# Fitting a minibinder to a flavin reductase family protein

This site on a flavin reductase family protein mixes aromatic rings, exposed backbone and charged side chains. A binder has to cover the greasy surfaces while supplying partners for the polar groups it takes away from water.

Target sequence: MVDPAEFRRCLGRFATGVTVVTTRSQDGGVLHAMTVNTLTSVSLNPPLVLFCASNQTRTLEIILESRVYAVNILSEEQKDLSDRFAGFGADEEDRFGGIDYTLALDSRCPIFPGCLGSLDCRLVDAYPGGDHQILVAEVVALSSTEGRPLLFYSSTYPRLE

Starting binder, 92 residues: NRSPGTIAGIYRDPSKMRIVLEELRRQLRSDAEKLGDEEAARLAEEVSALLDVLNDSDEALAAAAAFVREHAMKVFLNPESLPGFLDSVARQ

Backbone model:
Amino acid sequence: MVDPAEFRRCLGRFATGVTVVTTRSQDGGVLHAMTVNTLTSVSLNPPLVLFCASNQTRTLEIILESRVYAVNILSEEQKDLSDRFAGFGADEEDRFGGIDYTLALDSRCPIFPGCLGSLDCRLVDAYPGGDHQILVAEVVALSSTEGRPLLFYSSTYPRLE
Amino acid sequence: NRSPGTIAGIYRDPSKMRIVLEELRRQLRSDAEKLGDEEAARLAEEVSALLDVLNDSDEALAAAAAFVREHAMKVFLNPESLPGFLDSVARQ
Repeated sequence: MVDPAEFRRCLGRFATGVTVVTTRSQDGGVLHAMTVNTLTSVSLNPPLVLFCASNQTRTLEIILESRVYAVNILSEEQKDLSDRFAGFGADEEDRFGGIDYTLALDSRCPIFPGCLGSLDCRLVDAYPGGDHQILVAEVVALSSTEGRPLLFYSSTYPRLE
Repeated sequence: NRSPGTIAGIYRDPSKMRIVLEELRRQLRSDAEKLGDEEAARLAEEVSALLDVLNDSDEALAAAAAFVREHAMKVFLNPESLPGFLDSVARQ
């Protein structure tokens, strides 16, 4: 049986970008987000992506009800957003308080200025994957710009040279 | 001002922060043993010190929150795993 610590170490060798996935309640009154590095492209036609969320996350609950999310691909200048939505905004009752954002055209999910890319998504379906859900979505709008990405490697945030 | 049932509420509730710190220490100790990770061993001892004073003052709770902010990601598979754990603690 694979040891969990060794599994984490081995997977940490796979460097990734970092995103914040945003959503909103069905009535739009509650905004939620989580930091994610499991973004994966799935298909070009139709344009599909996925990410994985732990079964107990509040953001997952909201996505399953609203059936929308947006992906914000972070720049190296946005580590504070990554920290905040990974659960480190300890003293913020309003998780979006003090944060600039706009709303995605179709989903109305938050988009953060300064991101290298954004994906406006409609949930296609959610699949069980052990202690996580796999959330496949169709990308209905997007934007991107050049810049230096926020990277995640072995639980650190290295910089590109 | 407290918000029971939210992640922010953990950082204002010593009993919930205790649950977070105890799990973090358990995982750090496992990493120290299984991987020979000396930094994990050092951090586990820091968690023990934080736990000893956690209920003594708001400053002690804030120090625990800062420790979690700085180090918790070390023992999770990826960023997605931490919010799930924190949400589960917040609901207790």

All structures and outcomes here were computed from models of the interface, not measured. Every substitution was made in the binder, and each variant was built on and compared with the best design so far, called the reference.

## Phenylalanine in place of Arg12, isoleucine in place of Phe76

Together, these substitutions were predicted to weaken binding greatly. Arg12, in the first helix, had hydrogen-bonded to the backbone of target Asp91 and formed a salt bridge with target Glu93. Phe76, in a loop, had only grazed target Arg8. The variant could not be placed reliably, and neither change could be singled out.

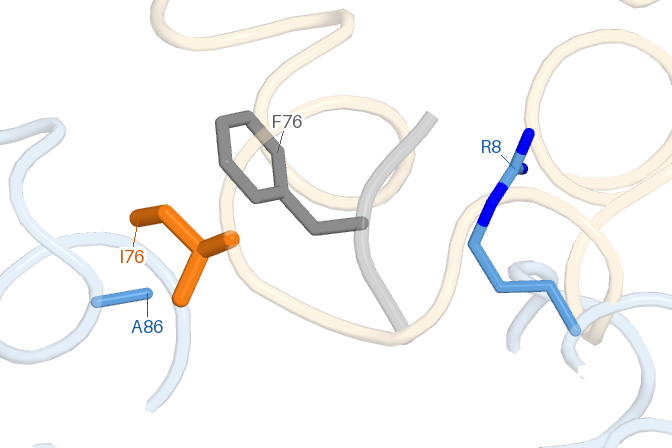
Isoleucine (orange) replaces Phe76 (gray) near target Arg8 and Ala86 (blue), with the variant overlaid on the reference pose. These views use one predicted model apiece and draw its polar contacts as dashes; some don't hold up in repeat predictions, and the text doesn't count them.

## Leucine in place of Arg69

Leucine here was predicted to weaken binding. Arg69, in the fourth helix, had rested against target Phe88. The new pose was uncertain, but leucine may have lacked the reach or positive charge that suits an aromatic ring.

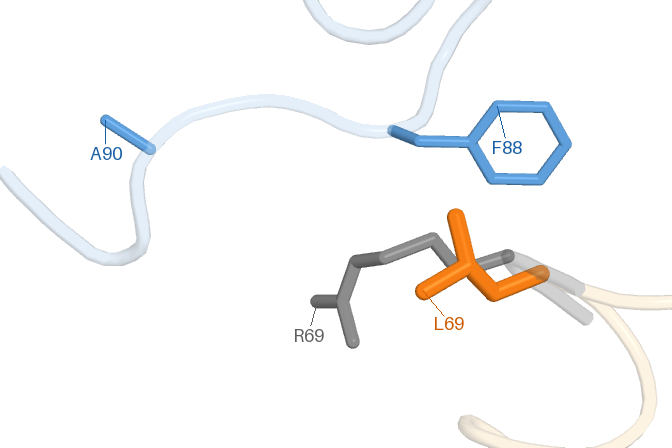
Leucine replaces Arg69 near target Phe88 and Ala90.

## Alanine in place of Ser3, leucine in place of Arg12

This pair left predicted binding about the same. Ser3, near the binder's amino terminus, had brushed target Glu93, and neither new residue held a lasting contact. Arg12's polar links thus appeared dispensable, casting some suspicion on the earlier Phe76 substitution.

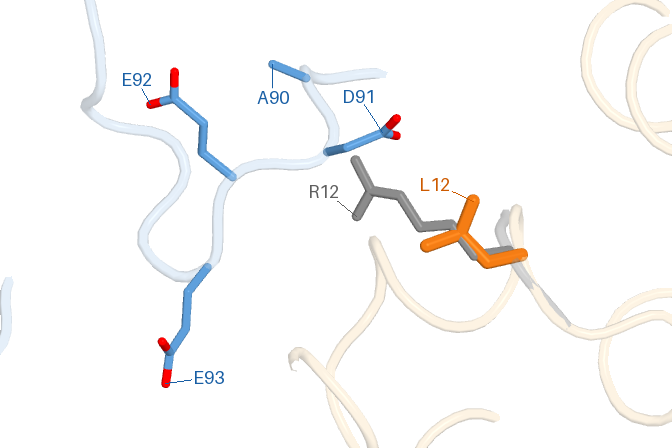
Leucine replaces Arg12 beside target Ala90, Asp91, Glu92 and Glu93.

## Glutamate in place of Leu82

A large loss of binding was predicted for glutamate. Leu82, in the fifth helix, had packed against target Phe88. No dependable pose emerged, plausibly because a carboxylate is costly to bury against a nonpolar ring.

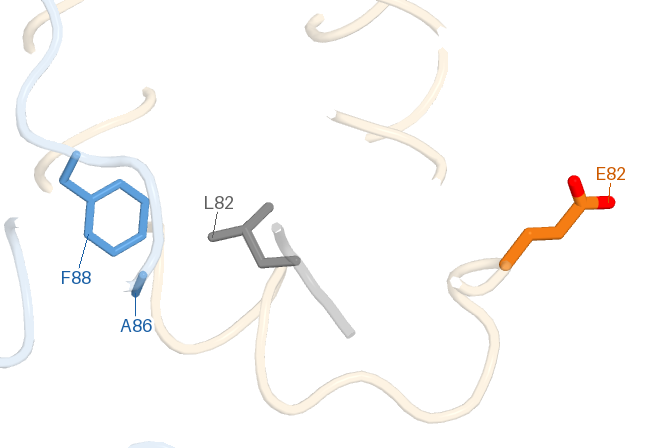
Glutamate replaces Leu82 near target Ala86 and Phe88, overlaid on the reference pose.

## Tyrosine in place of Leu35

Tyrosine at this second-helix position was predicted to weaken binding. Leu35 had nestled against Ala5, Glu6 and Arg9 on a target helix. The rigid ring may have been too bulky, though the variant's placement was too doubtful to tell.

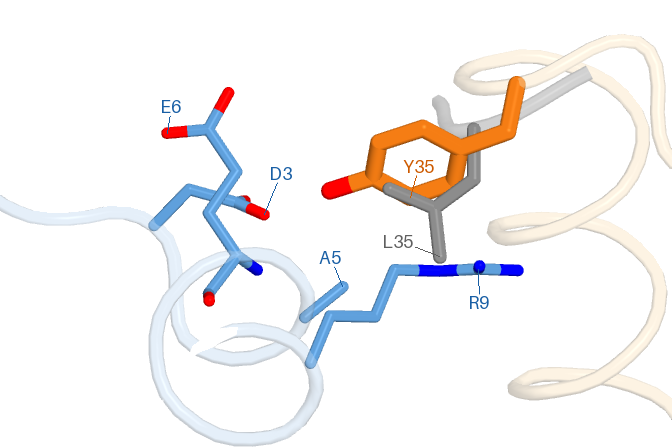
Tyrosine replaces Leu35 near target Asp3, Ala5, Glu6 and Arg9.

## Tyrosine in place of Pro79

This substitution was predicted to strengthen binding greatly. Pro79, at the start of the fifth helix, had touched target Thr35, Asn37 and Phe152. Tyrosine kept those contacts and reached target Val36, Ala86 and Tyr157. It also hydrogen-bonded to Tyr157 and, through backbone, to Asn37. The ring probably filled space that proline had left empty. The variant became the reference.

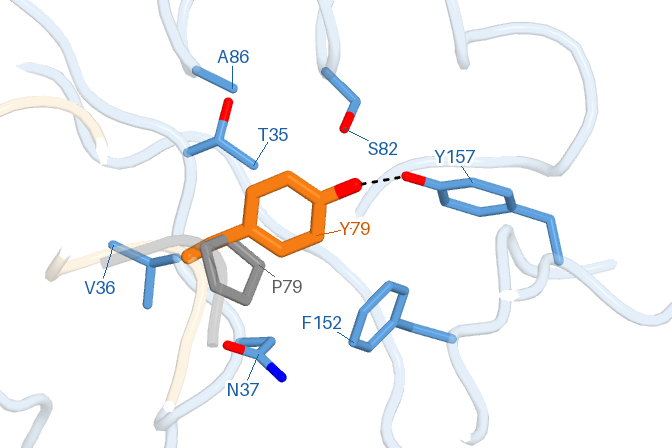
Tyrosine replaces Pro79 among target Thr35, Val36, Asn37, Ala86, Phe152 and Tyr157.

## Tyrosine in place of Glu80

One residue along, tyrosine was predicted to weaken binding. Glu80 had packed among target Met34, Val36, Thr38, Cys52 and Ala53, hydrogen-bonding to the backbone of target Asn37 and Thr38 and to the Thr38 side chain. Tyrosine merely leaned on target Thr38 and His132. The lost bonds suggested a pocket suited to a carboxylate, which can accept several at once.

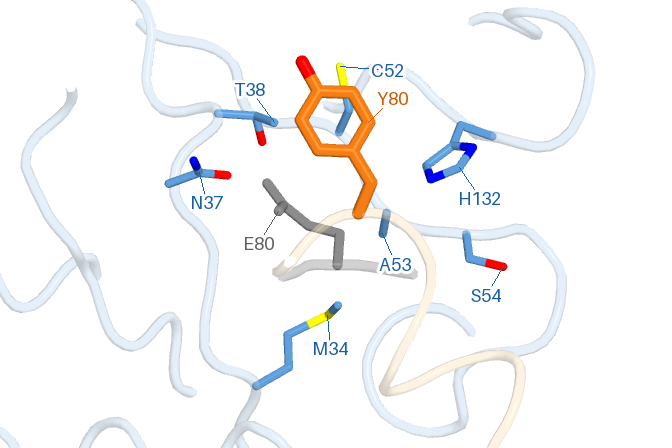
Tyrosine replaces Glu80 near target Met34, Asn37, Thr38, Cys52 and His132.

## Glutamate in place of Asp87

Lengthening this fifth-helix acid was predicted to strengthen binding. Asp87 had packed on target Arg58 and hydrogen-bonded to its backbone. Glutamate kept the bond but packed on target Thr57, so the extra methylene may have allowed a more comfortable fit. Elsewhere, binder Arg12 regained its salt bridge with target Glu93. Glu87 was carried forward.

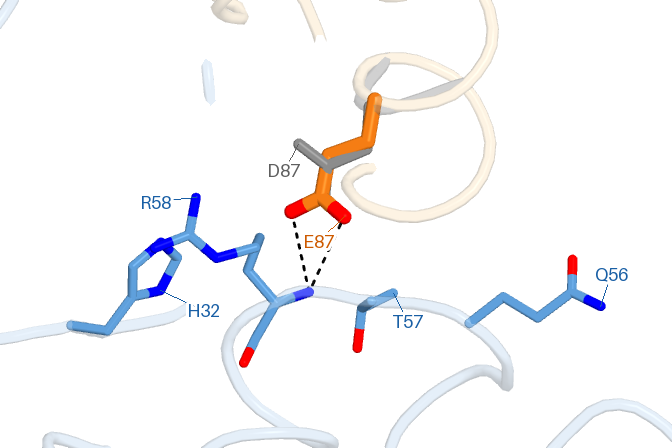
Glutamate replaces Asp87 beside target Gln56, Thr57 and Arg58.

## Tyrosine in place of Arg12

Predicted binding hardly changed with tyrosine. The salt bridge to target Glu93 disappeared, and the ring found no stable partner. As with leucine, losing the charge cost little, perhaps because water competes well for peripheral ion pairs. Arg12 stayed.

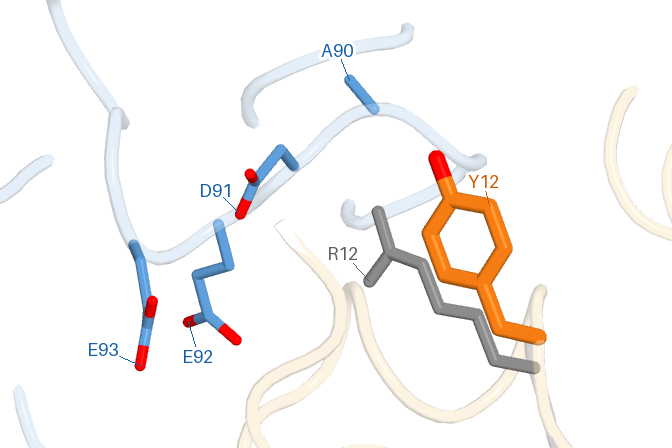
Tyrosine replaces Arg12 beside target Ala90, Asp91, Glu92 and Glu93.

## Arginine in place of Pro83, phenylalanine in place of Leu86

These fifth-helix substitutions were jointly predicted to strengthen binding. Arginine preserved proline's packing on target Met34 and Thr57 and added a hydrogen bond to the backbone of target Phe85, despite approaching the like charge of target Arg95. Phenylalanine extended leucine's contact with target Gly87 to Phe88. Binder Arg69 also gained a salt bridge with target Asp83. Either substitution could have driven the gain, and both entered the reference.

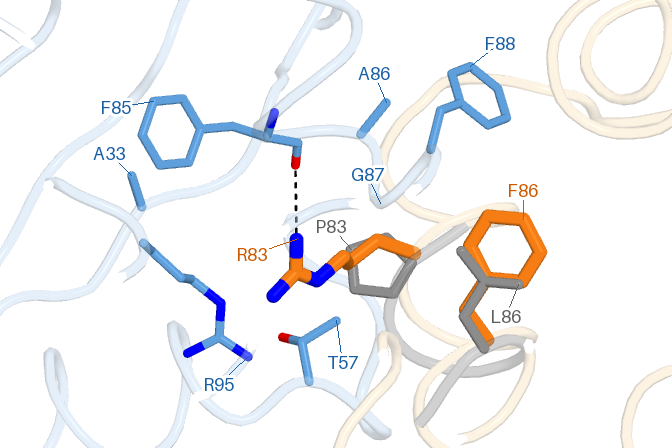
Arginine replaces Pro83 and phenylalanine replaces Leu86 near target Thr57, Phe85, Gly87, Phe88 and Arg95.

## Tyrosine in place of Lys74

Binding was predicted to weaken sharply with this fourth-helix substitution, and the model settled on no trustworthy pose. Lys74 had only skimmed target Arg8 and Ser155, so its contacts did not explain the loss.

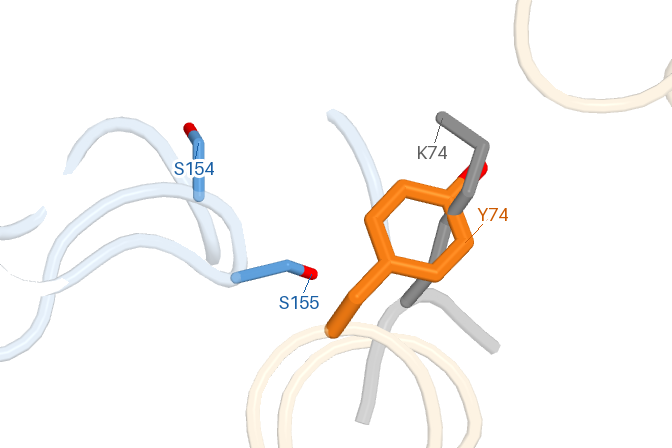
Tyrosine replaces Lys74 near target Ser154 and Ser155, overlaid on the reference pose.

## Arginine in place of Glu80

Reversing this charge was predicted to weaken binding severely. Glu80 had remained hydrogen-bonded to target Thr38, whereas the variant had no reliable placement. Arginine is larger and donates hydrogen bonds, so, like tyrosine, it probably could not stand in for a compact acceptor.

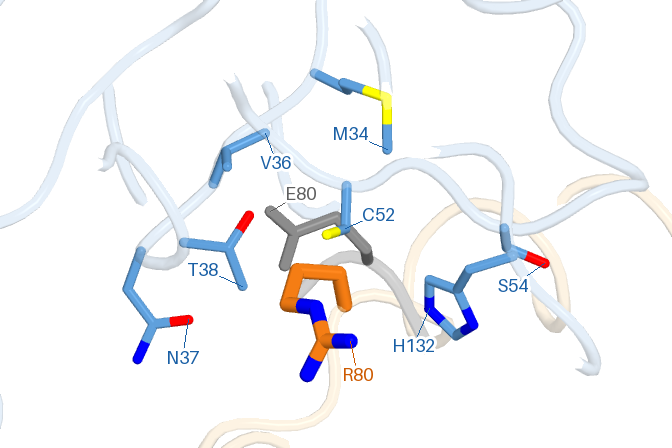
Arginine replaces Glu80 near target Met34, Val36, Asn37, Thr38 and His132.

## Threonine in place of Phe86

The smaller threonine was predicted to weaken binding. Phe86 had covered target Gly87 and Phe88, while threonine scarcely reached target Ala86. This supported a need for hydrophobic bulk, without showing whether phenylalanine alone outperformed the original leucine.

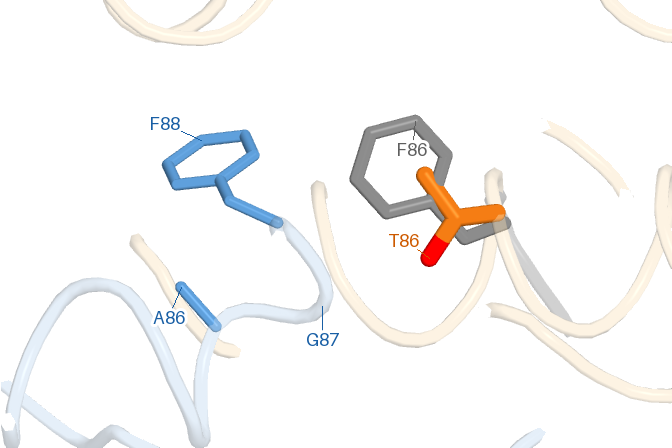
Threonine replaces Phe86 near target Ala86, Gly87 and Phe88.

## Lysine in place of Arg69

Lysine made little difference to predicted binding. It kept arginine's packing on target Asp83 and Phe88 and the salt bridge with Asp83, losing the hydrogen bond to the Phe88 backbone. Given the earlier result with leucine, length and positive charge seemed to matter more than that bond. Arg69 was retained.

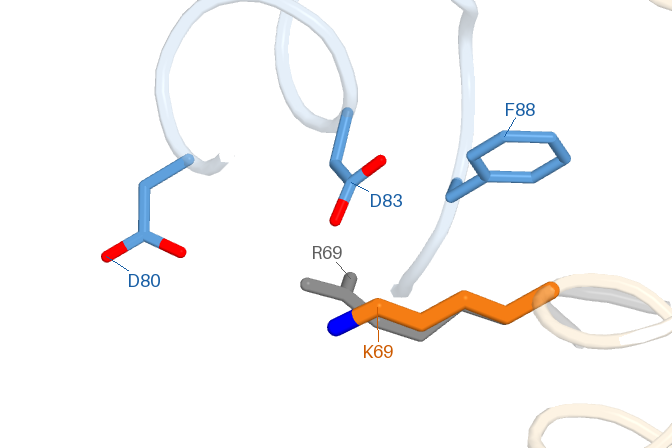
Lysine replaces Arg69 near target Asp80, Asp83 and Phe88.

## Aspartate in place of Leu77, phenylalanine in place of Tyr79

With both substitutions, predicted binding was essentially unchanged. Leu77, in a loop, had packed on target Phe7, Arg8 and Leu11, which aspartate only brushed. Phenylalanine lost the hydrogen bond to target Tyr157 but packed against it and target Val18, keeping tyrosine's other contacts. The ring seemed more important than its hydroxyl, although the substitutions could have offset each other. Neither was kept.

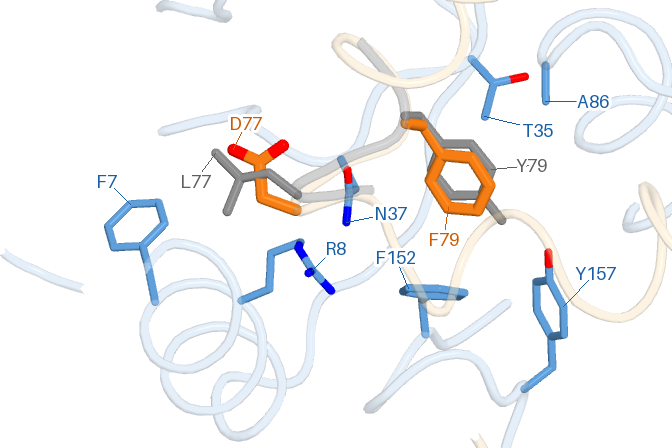
Aspartate replaces Leu77 and phenylalanine replaces Tyr79 near target Phe7, Arg8, Asn37, Phe152 and Tyr157.

## Glutamine in place of Ala72

Glutamine at this fourth-helix position was predicted to weaken binding. Like alanine, it packed on target Phe88, and it added a hydrogen bond to that residue's backbone. However, binder Tyr11 lost its bond to the backbone of target Gly87, and binder Arg69 lost its salt bridge with target Asp83. The larger side chain may have displaced its neighbors.

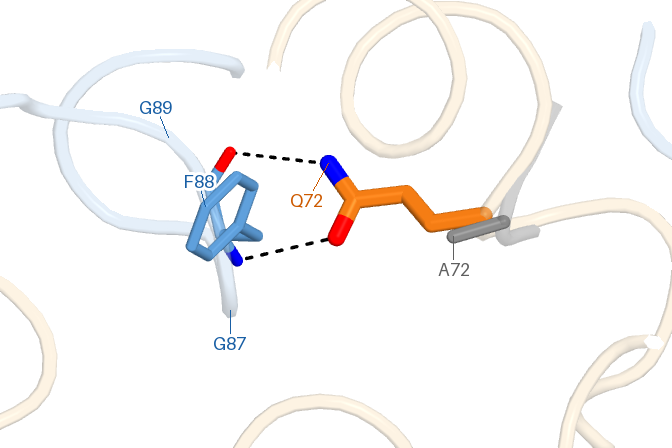
Glutamine replaces Ala72 beside target Gly87, Phe88 and Gly89.

## The resulting design

The best design carried Tyr79, Arg83, Phe86 and Glu87, all in the fifth helix. Its modelled interface was confident, and it was predicted to bind far more strongly than the starting binder.

Final sequence: NRSPGTIAGIYRDPSKMRIVLEELRRQLRSDAEKLGDEEAARLAEEVSALLDVLNDSDEALAAAAAFVREHAMKVFLNYESLRGFFESVARQ

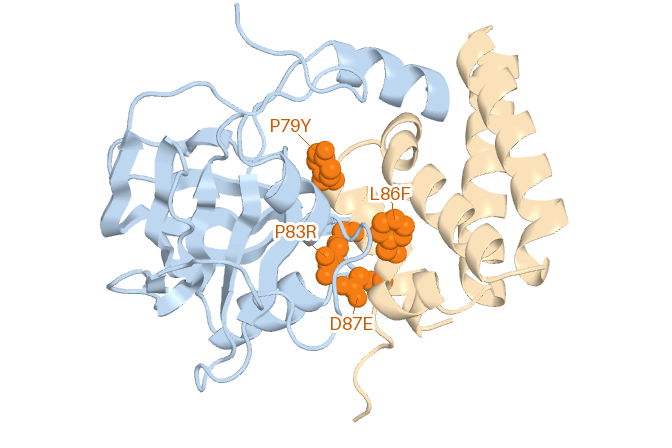
The final complex shows the target in pale blue, the binder in pale orange and the substituted side chains as orange spheres.

## What this target wants from a binder

The predictions favored an interface centered on the binder's fifth helix, with an aromatic ring at position 79 reaching target Phe152 and Tyr157, and glutamate at 80 bonding to target Thr38. Glutamate at 87 suited the target's Thr57 region, while arginine at 83 was favored in combination with phenylalanine at 86.

Around target Phe88, the models preferred hydrophobic side chains at binder positions 82 and 86, a small one at 72, and a long, positive one at 69. Binder Leu35 suited the helix bearing target Ala5, whereas binder position 12 could do without its charge.

The predictions argued against tyrosine or arginine at 80, an acid at 82, a small polar residue at 86, leucine at 69, glutamine at 72, and tyrosine at 35 or 74. Added bulk was favored where it extended packing and left the neighboring polar anchors intact.